# Tuning a helical minibinder for a Panacea domain protein

The target is an antitoxin SocA-like Panacea domain-containing protein from Halobacteria, possibly just one domain of the full protein.

Target sequence: MARIDEIDRRTDVVFILFYFAEQVRGVTKLQKLLFLIEQETEFFEEYEDDVAFEFAPYKMGPFSEAVYSELEFLLQLSAIESEPLDSPHLGDESQSDLGNKKFSITPKGEKIASELVGQLEPEYRDELENLVTEYNSMSLTELLQYVYSTYPDFAVESEIRDDVFSEAK

Starting binder sequence: SEAYLRELREEWAERSRDMDELLALKERMVAEMASKGANAESLRKLNTVPRMLISVFRQMKETEEEIRRAQ

Predicted complex (target, then binder):
Amino acid sequence: MARIDEIDRRTDVVFILFYFAEQVRGVTKLQKLLFLIEQETEFFEEYEDDVAFEFAPYKMGPFSEAVYSELEFLLQLSAIESEPLDSPHLGDESQSDLGNKKFSITPKGEKIASELVGQLEPEYRDELENLVTEYNSMSLTELLQYVYSTYPDFAVESEIRDDVFSEAK
Amino acid sequence: SEAYLRELREEWAERSRDMDELLALKERMVAEMASKGANAESLRKLNTVPRMLISVFRQMKETEEEIRRAQ
């Protein structure tokens, strides 16, 4: 059965990510999750021209300014909501008010995103669900350790590399 | 211009209402099918309403981008 390709925007990818993650603790974590979708999925290889964020090395690893505009759109739609983090671990790489916040999908957001998820080929849907749930379960520090070790070209501008790999105490 | 920005914001508000109406329609459609069973009209709506919902979502994204460019 042929499927029409309905996923062709960066916003769709962010929205589908929130559908599977339900909550993401911090913009920096969101940045890394989206980066990992681009590096590790066949979904991205299929849709690259339509959904790429063009990540580049920056102060806390791979970074794209475009992530903030997509996040702000979903907030304006009331598809996601934000709350302050109770204990900020790492700073925000931008001057946005979105720094030091956690983001959760709303019931409205779930209803809209479920239609987007329904447009995915089952193979891509399973791939995205597995990737997002696995990596979102990691702490930000664990995720940064993985990203810096696995994708060192994206860690070259990091101002926090030593802190991320420091021993306990 | 301010007049153009006002038109875009009105379009956003209109599409936002369309979105809420489509979500409500989908909920009523599902509830009706659960109580009365599927028929040709309900099956046609089940195929159409999701497409309309995604279309409104994409229009709202386009309008938001135009507002950003006009500011």

The site is mostly helical. Target residues F15, F73, L77, I112 and L116 form a hydrophobic patch, accompanied by acidic D8, D12, E70, E72 and E115 and basic K108 and K111. The 71-residue binder meets it with two helices.

Nothing here is measured in a lab: the structures and outcomes are all computed predictions. Each round mutates the binder and compares the result with the parent, the best design so far.

## Round 1: P50S

Binder P50, in the second helix, rests against target E115. What happens when a small, polar serine replaces it?

The predicted effect is strongly negative, and the parent stays. The variant has no reliable placement on the target. Proline's modest contact does not explain so large a change.

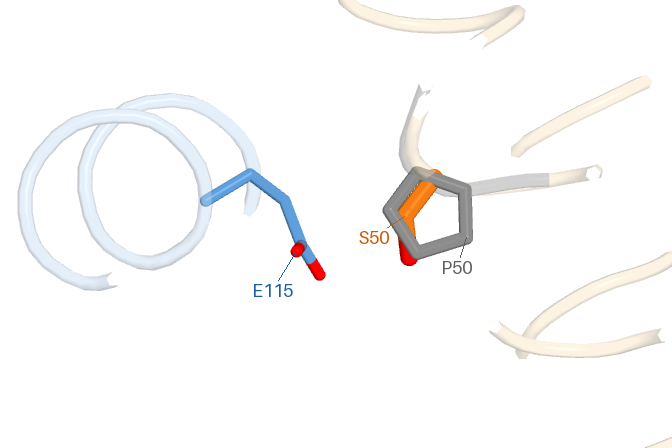
P50S overlaid on the parent's pose near target E115, with the old side chain gray, the new one orange and target residues blue. Throughout, dashed lines are the polar contacts of just the one model drawn; the text goes by what most predictions agree on, which may be fewer bonds.

## Round 2: I54L

One turn along, binder I54 touches target E115, L116 and Q119. Does it matter if the side chain branches farther from the backbone?

The mutation is predicted to be neutral and is not kept. Leucine retains E115 and L116 but loses Q119, suggesting that either hydrophobic shape serves here.

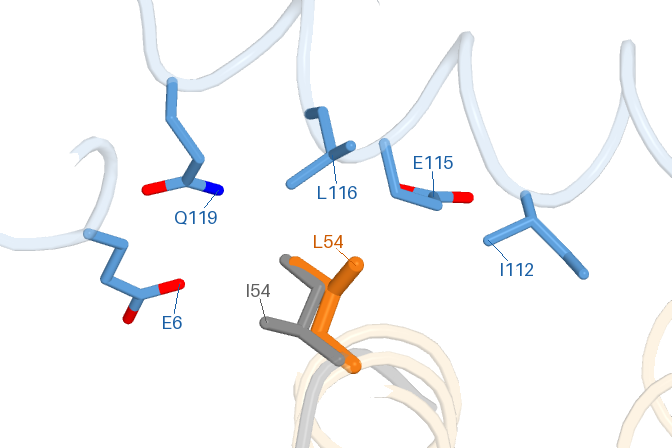
I54L with target E115, L116 and Q119.

## Round 3: F57W

Binder F57, in the second helix, sits among target T11, F15, F73, L77, I112 and L116. How does a larger aromatic fare?

Tryptophan is predicted to impair binding severely, so F57 remains. No dependable complex emerges. The fused rings are probably too broad for this pocket.

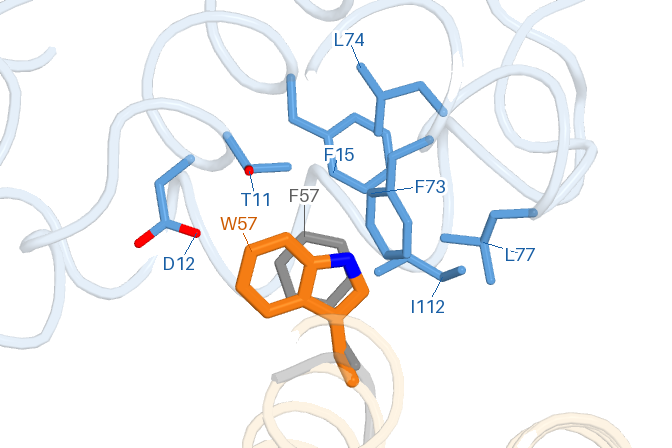
F57W overlaid on the parent's pose, among target F15, F73, L77 and I112.

## Round 4: P50Y

What if binder P50, lying against target E115, becomes a bulky tyrosine?

This is predicted to be strongly deleterious and is dropped. The binder's position becomes uncertain. Crowding is possible, but tiny serine also fares badly in this parent, so size cannot be the whole account.

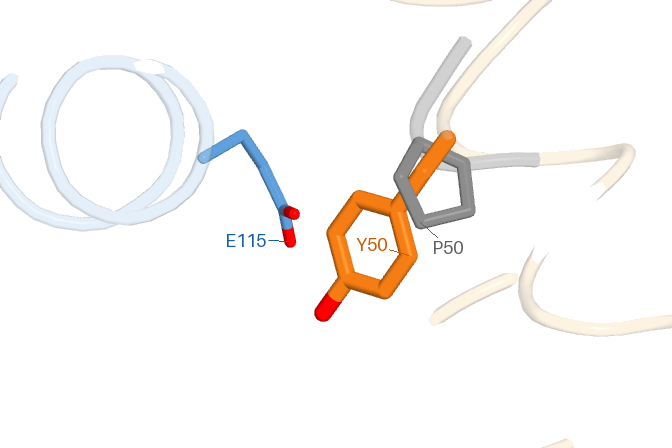
P50Y overlaid on the parent's pose beside target E115.

## Round 5: R58A and K61F

In the binder's second helix, R58 forms salt bridges with target D8 and D12 and a hydrogen bond to the backbone of target E6. Binder K61 pairs with target E70 and leans on F73. What follows when both become hydrophobic?

The variant is predicted to bind far more weakly and is discarded. It has no trustworthy pose. Removing positive partners from an acidic surface is a plausible cause, though neither mutation is tested alone.

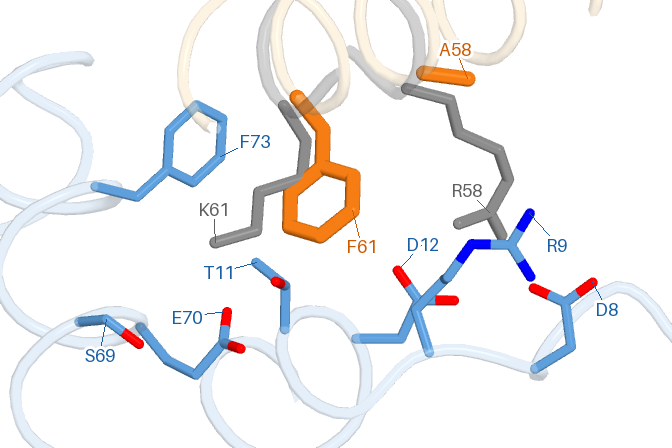
R58A and K61F overlaid on the parent's pose, with target D8, D12, E70 and F73.

## Round 6: D20A and M60Q

Binder D20, in the first helix, forms a salt bridge with target K108, while M60, in the second, contacts target F73 and L77. What comes of removing the charge from one and making the other polar?

The pair is expected to reduce affinity sharply, leaving the parent in place. The complex cannot be modelled with confidence. Either the lost charge pair or the lost hydrophobic character could be responsible.

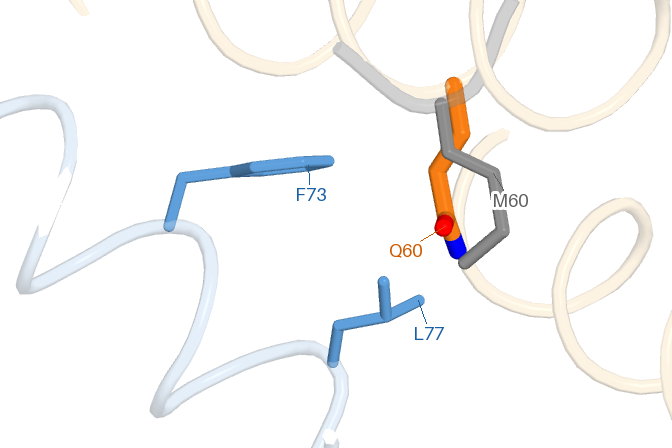
M60Q overlaid on the parent's pose, near target F73 and L77.

## Round 7: E27I

Binder E27, in the first helix, forms a salt bridge with target K111. How does a branched hydrocarbon do in its place?

The predicted effect is large and negative, so isoleucine is rejected. No clear docking arrangement appears. Isoleucine cannot complement the lysine's charge, which may be what this position requires.

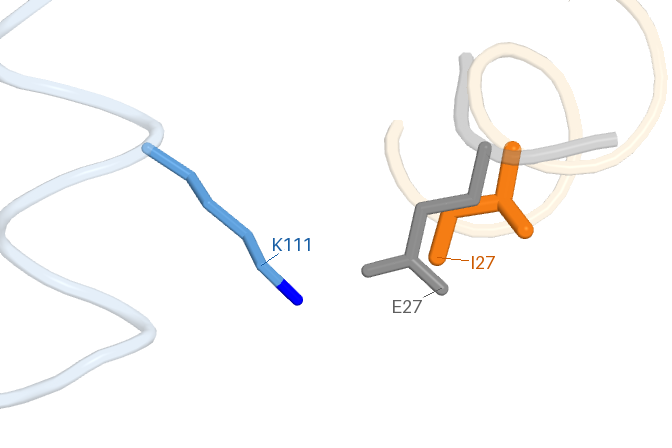
E27I overlaid on the parent's pose opposite target K111.

## Round 8: E27D

Aspartate has the charge of binder E27 but is one methylene shorter. What does that mean for the pairing with target K111?

It is predicted to improve binding, and this design becomes the parent. D27 keeps the salt bridge. A shorter, less flexible side chain may hold it more readily, though the contacts alone do not explain the gain.

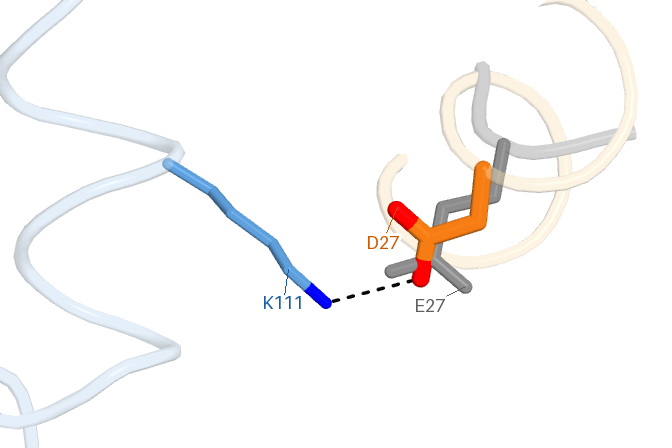
E27D opposite target K111.

## Round 9: K26E

Neighboring binder residue K26 forms a salt bridge with target E115 and a hydrogen bond to the backbone of target K111. What does reversing its charge do?

The variant is predicted to bind more weakly, and K26 stays. The new glutamate lies close to the equally negative E115. Binder I54 also loses target E115, and F57 loses target L77 and I112, suggesting that repulsion at the edge unsettles the core.

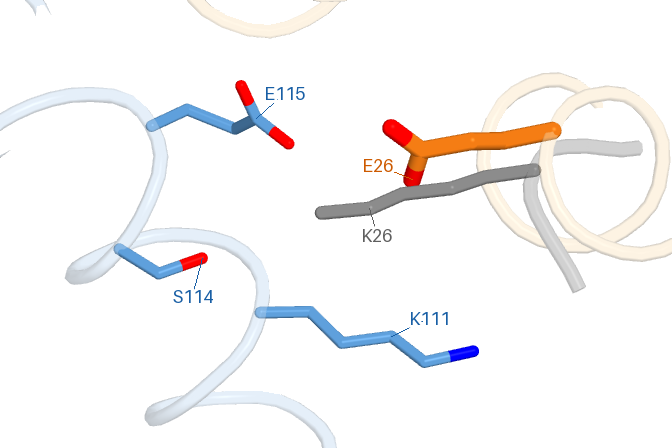
K26E with target K111, S114 and E115.

## Round 10: D27Q

Binder D27 pairs with target K111. How does an uncharged but polar glutamine compare?

Glutamine is predicted to be deleterious and is not adopted. It only grazes K111, while target I112 gains contact with binder L23 and loses it with F57. Together with the isoleucine result, this points to a need for negative charge at position 27.

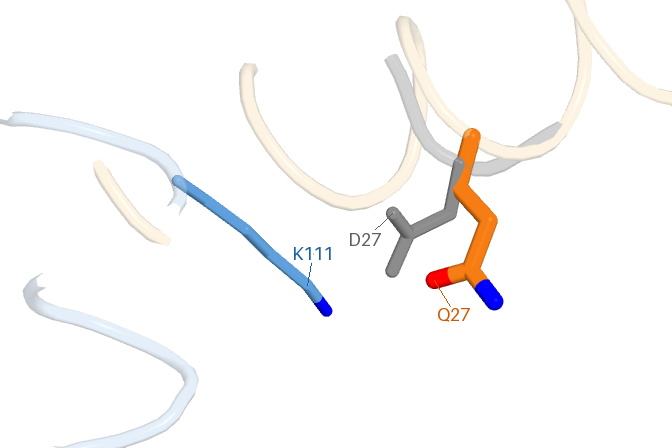
D27Q near target K111.

## Round 11: M60Q

Binder M60 lies against target F73 and L77. What does glutamine do here when D20 is left intact?

It is expected to reduce affinity greatly, so methionine is retained. Again there is no credible pose. The side chains are similar in length, so a polar amide against hydrophobic surface is the likely problem. M60Q could therefore account for round 6, leaving the effect of D20A unknown.

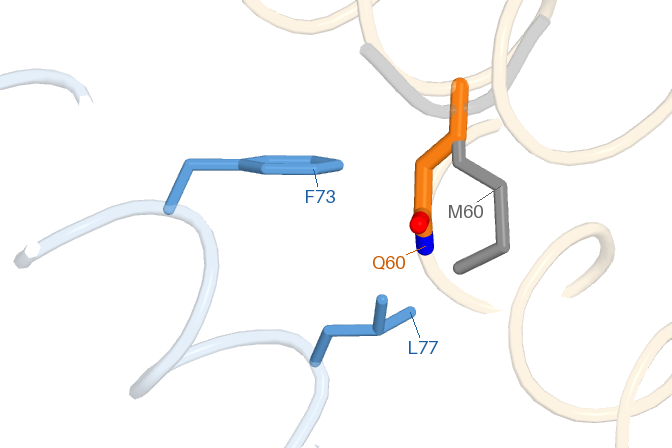
M60Q overlaid on the parent's pose beside target F73 and L77.

## Round 12: E64F

Binder E64, toward the end of the second helix, touches target F73. How does an aromatic ring compare with this acid?

The mutation is predicted to be beneficial and joins D27 in the new parent. F64 spreads across target E72, F73 and Q76, and binder W12 gains contact with target L77. The ring probably extends the hydrophobic interface, and removing an acid near E72 may also help.

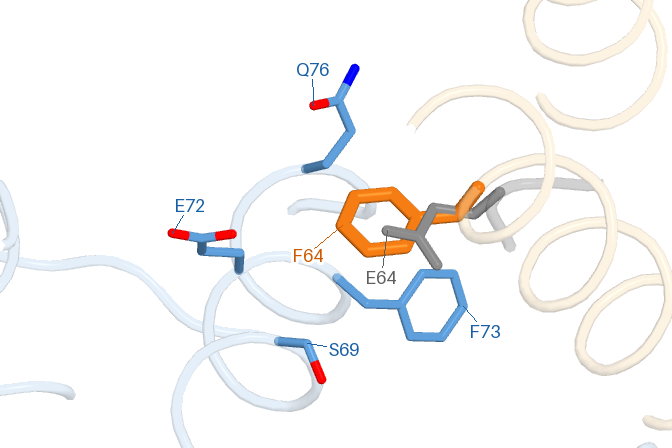
E64F with target E72, F73 and Q76.

## Round 13: P50S and L53I

In the binder's second helix, P50 rests on target E115, while L53 only brushes target K111, I112 and E115. What happens when serine and isoleucine arrive together?

The pair is expected to enhance affinity, and both are carried forward. S50 forms a hydrogen bond with E115, and binder I53 and K26 settle against that same residue. Meanwhile, binder L23 loses target K108 and K111, and I54 loses target L116.

A closer fit around E115 may outweigh those losses. Yet P50S alone is predicted to be strongly deleterious in round 1, so context evidently matters. The difference could come from I53 or from the D27 and F64 acquired since.

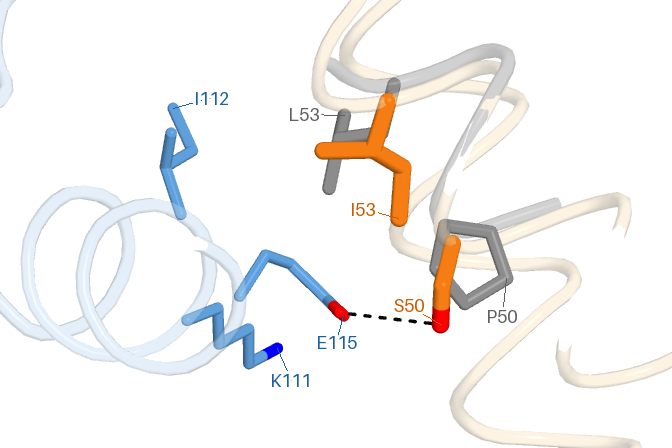
P50S and L53I with target K111, I112 and E115.

## Round 14: D20E

Binder D20 forms a salt bridge with target K108. Does lengthening this acid change anything?

The predicted effect is negligible, and D20 stays. E20 keeps the bridge, and binder R68 gains one with target E72. Unlike position 27, this position seems indifferent to the acid's length.

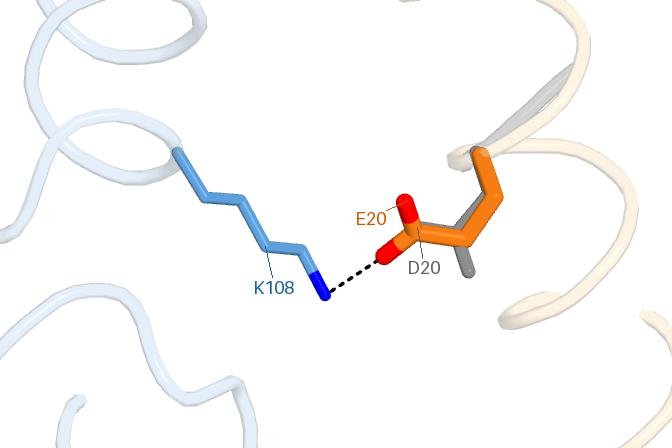
D20E opposite target K108.

## Round 15: F57Y

Binder F57 occupies the pocket lined by target T11, F15, F73, L77, I112 and L116. What does adding a hydroxyl to its ring do?

Tyrosine is predicted to be neutral, so the parent is unchanged. It preserves those contacts and adds a hydrogen bond to target D12. The pocket appears to accept a single ring, and the new bond may merely repay the cost of taking the hydroxyl out of water.

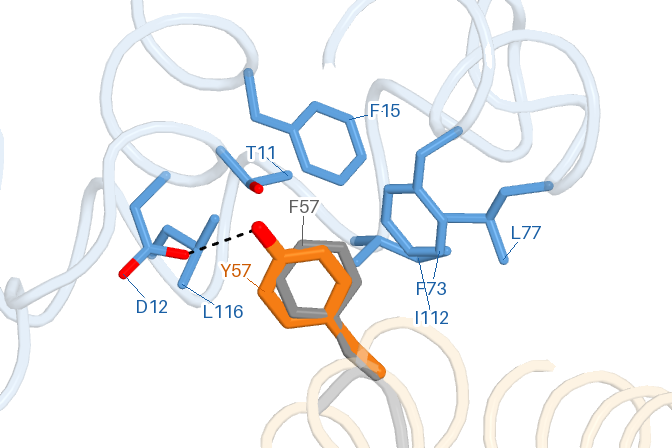
F57Y among target D12, F15, F73, L77 and I112.

## Round 16: S50A and E62F

Binder S50 donates a hydrogen bond to target E115, while E62, in the same helix, has no consistent target contact. What if both become nonpolar?

Predicted binding is about the same, and neither mutation is kept. A50 still touches E115, and F62 reaches target I4. Binder L23 regains target K108, while K26 trades its packing against E115 for a hydrogen bond to target S114. The serine's bond may be dispensable, or the two mutations may offset each other.

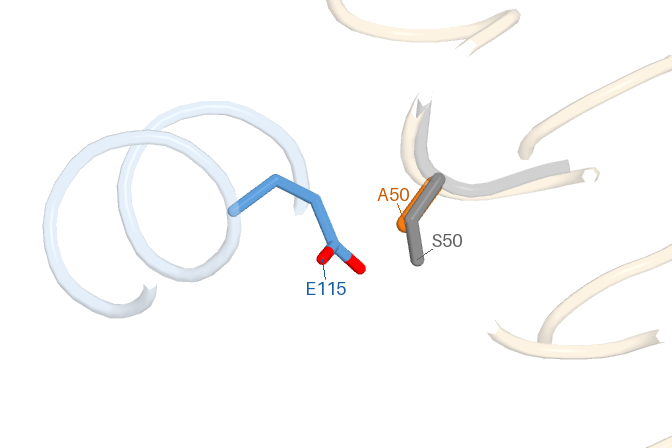
S50A beside target E115.

## Round 17: D20L and F64A

Binder D20 pairs with target K108, and F64 covers target E72, F73 and Q76. How does the design respond to leucine at the first position and alanine at the second?

The combination is predicted to impair binding heavily and is set aside. The binder has no well-defined placement. Losing the salt bridge, the ring's broad surface or both could explain this.

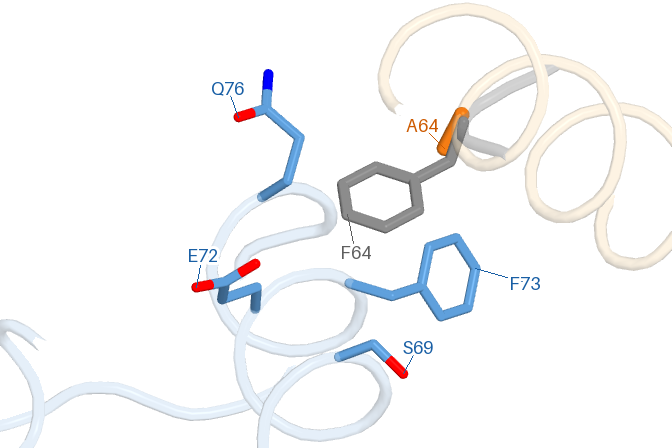
F64A overlaid on the parent's pose, near target E72, F73 and Q76.

## Round 18: F64K

Binder F64 lies over target E72, F73 and Q76. What happens with a flexible, positive lysine there?

The variant is predicted to bind much more weakly, so F64 remains. K64 touches F73 and Q76 and forms a hydrogen bond with Q76, but makes no salt bridge with E72. Binder W12 also loses target L77. With phenylalanine ahead of both glutamate and lysine, this spot seems to prefer broad nonpolar surface to either charge.

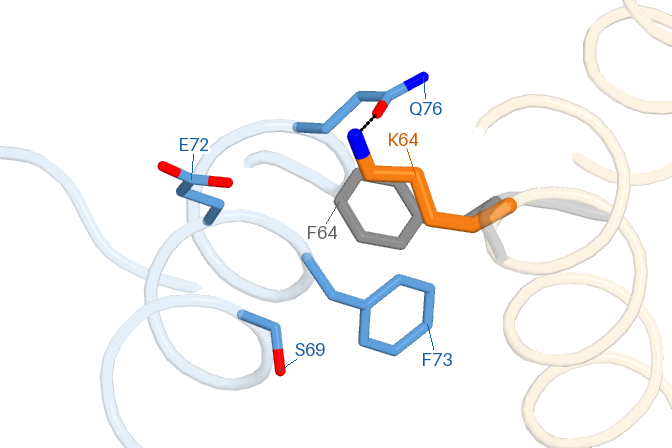
F64K with target E72, F73 and Q76.

## The final design

The best design is the one from round 13, carrying E27D, P50S, L53I and E64F. It is predicted to bind far more tightly than the starting design, with a confidently modelled interface.

Final binder sequence: SEAYLRELREEWAERSRDMDELLALKDRMVAEMASKGANAESLRKLNTVSRMIISVFRQMKETFEEIRRAQ

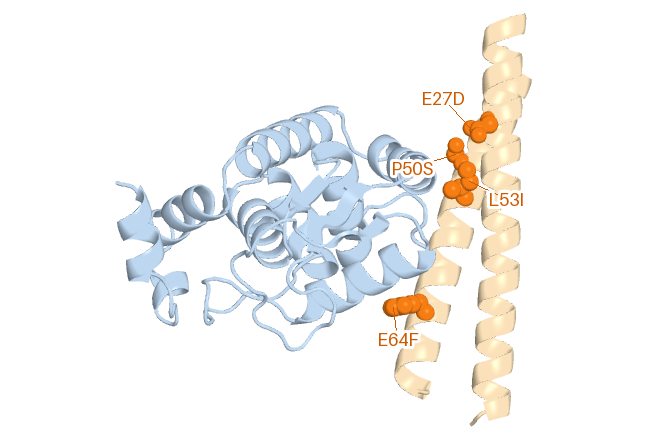
The final complex, with the target pale blue, the binder pale orange and side chains that differ from the start shown as orange spheres.

## What this target wants from a binder

The predictions favor a hydrophobic core centered on binder position 57, with phenylalanine or tyrosine in the pocket around target F15, F73, L77, I112 and L116. Beside it, they favor methionine at 60 against target L77 and phenylalanine at 64 over target F73. Isoleucine and leucine do about equally well at 54. Binder W12, M19 and L23 add hydrophobic contact, but are not varied.

Around the core, the predictions favor complementary charges: aspartate at binder position 27 for target K111, and lysine at 26 for target E115. Either acid serves at 20 opposite target K108. Binder R58 and K61 meet target D8, D12 and E70, although they are only tested together. Serine at 50 and isoleucine at 53 are favored as a pair near target E115, in a binder that already has D27 and F64.

The predictions disfavor tryptophan at binder position 57, glutamine at 60, a charge at 64, an acid at 26, an uncharged residue at 27, and removing both positive charges at 58 and 61. They also advise caution at 50, where serine or tyrosine alone fares badly in the starting design.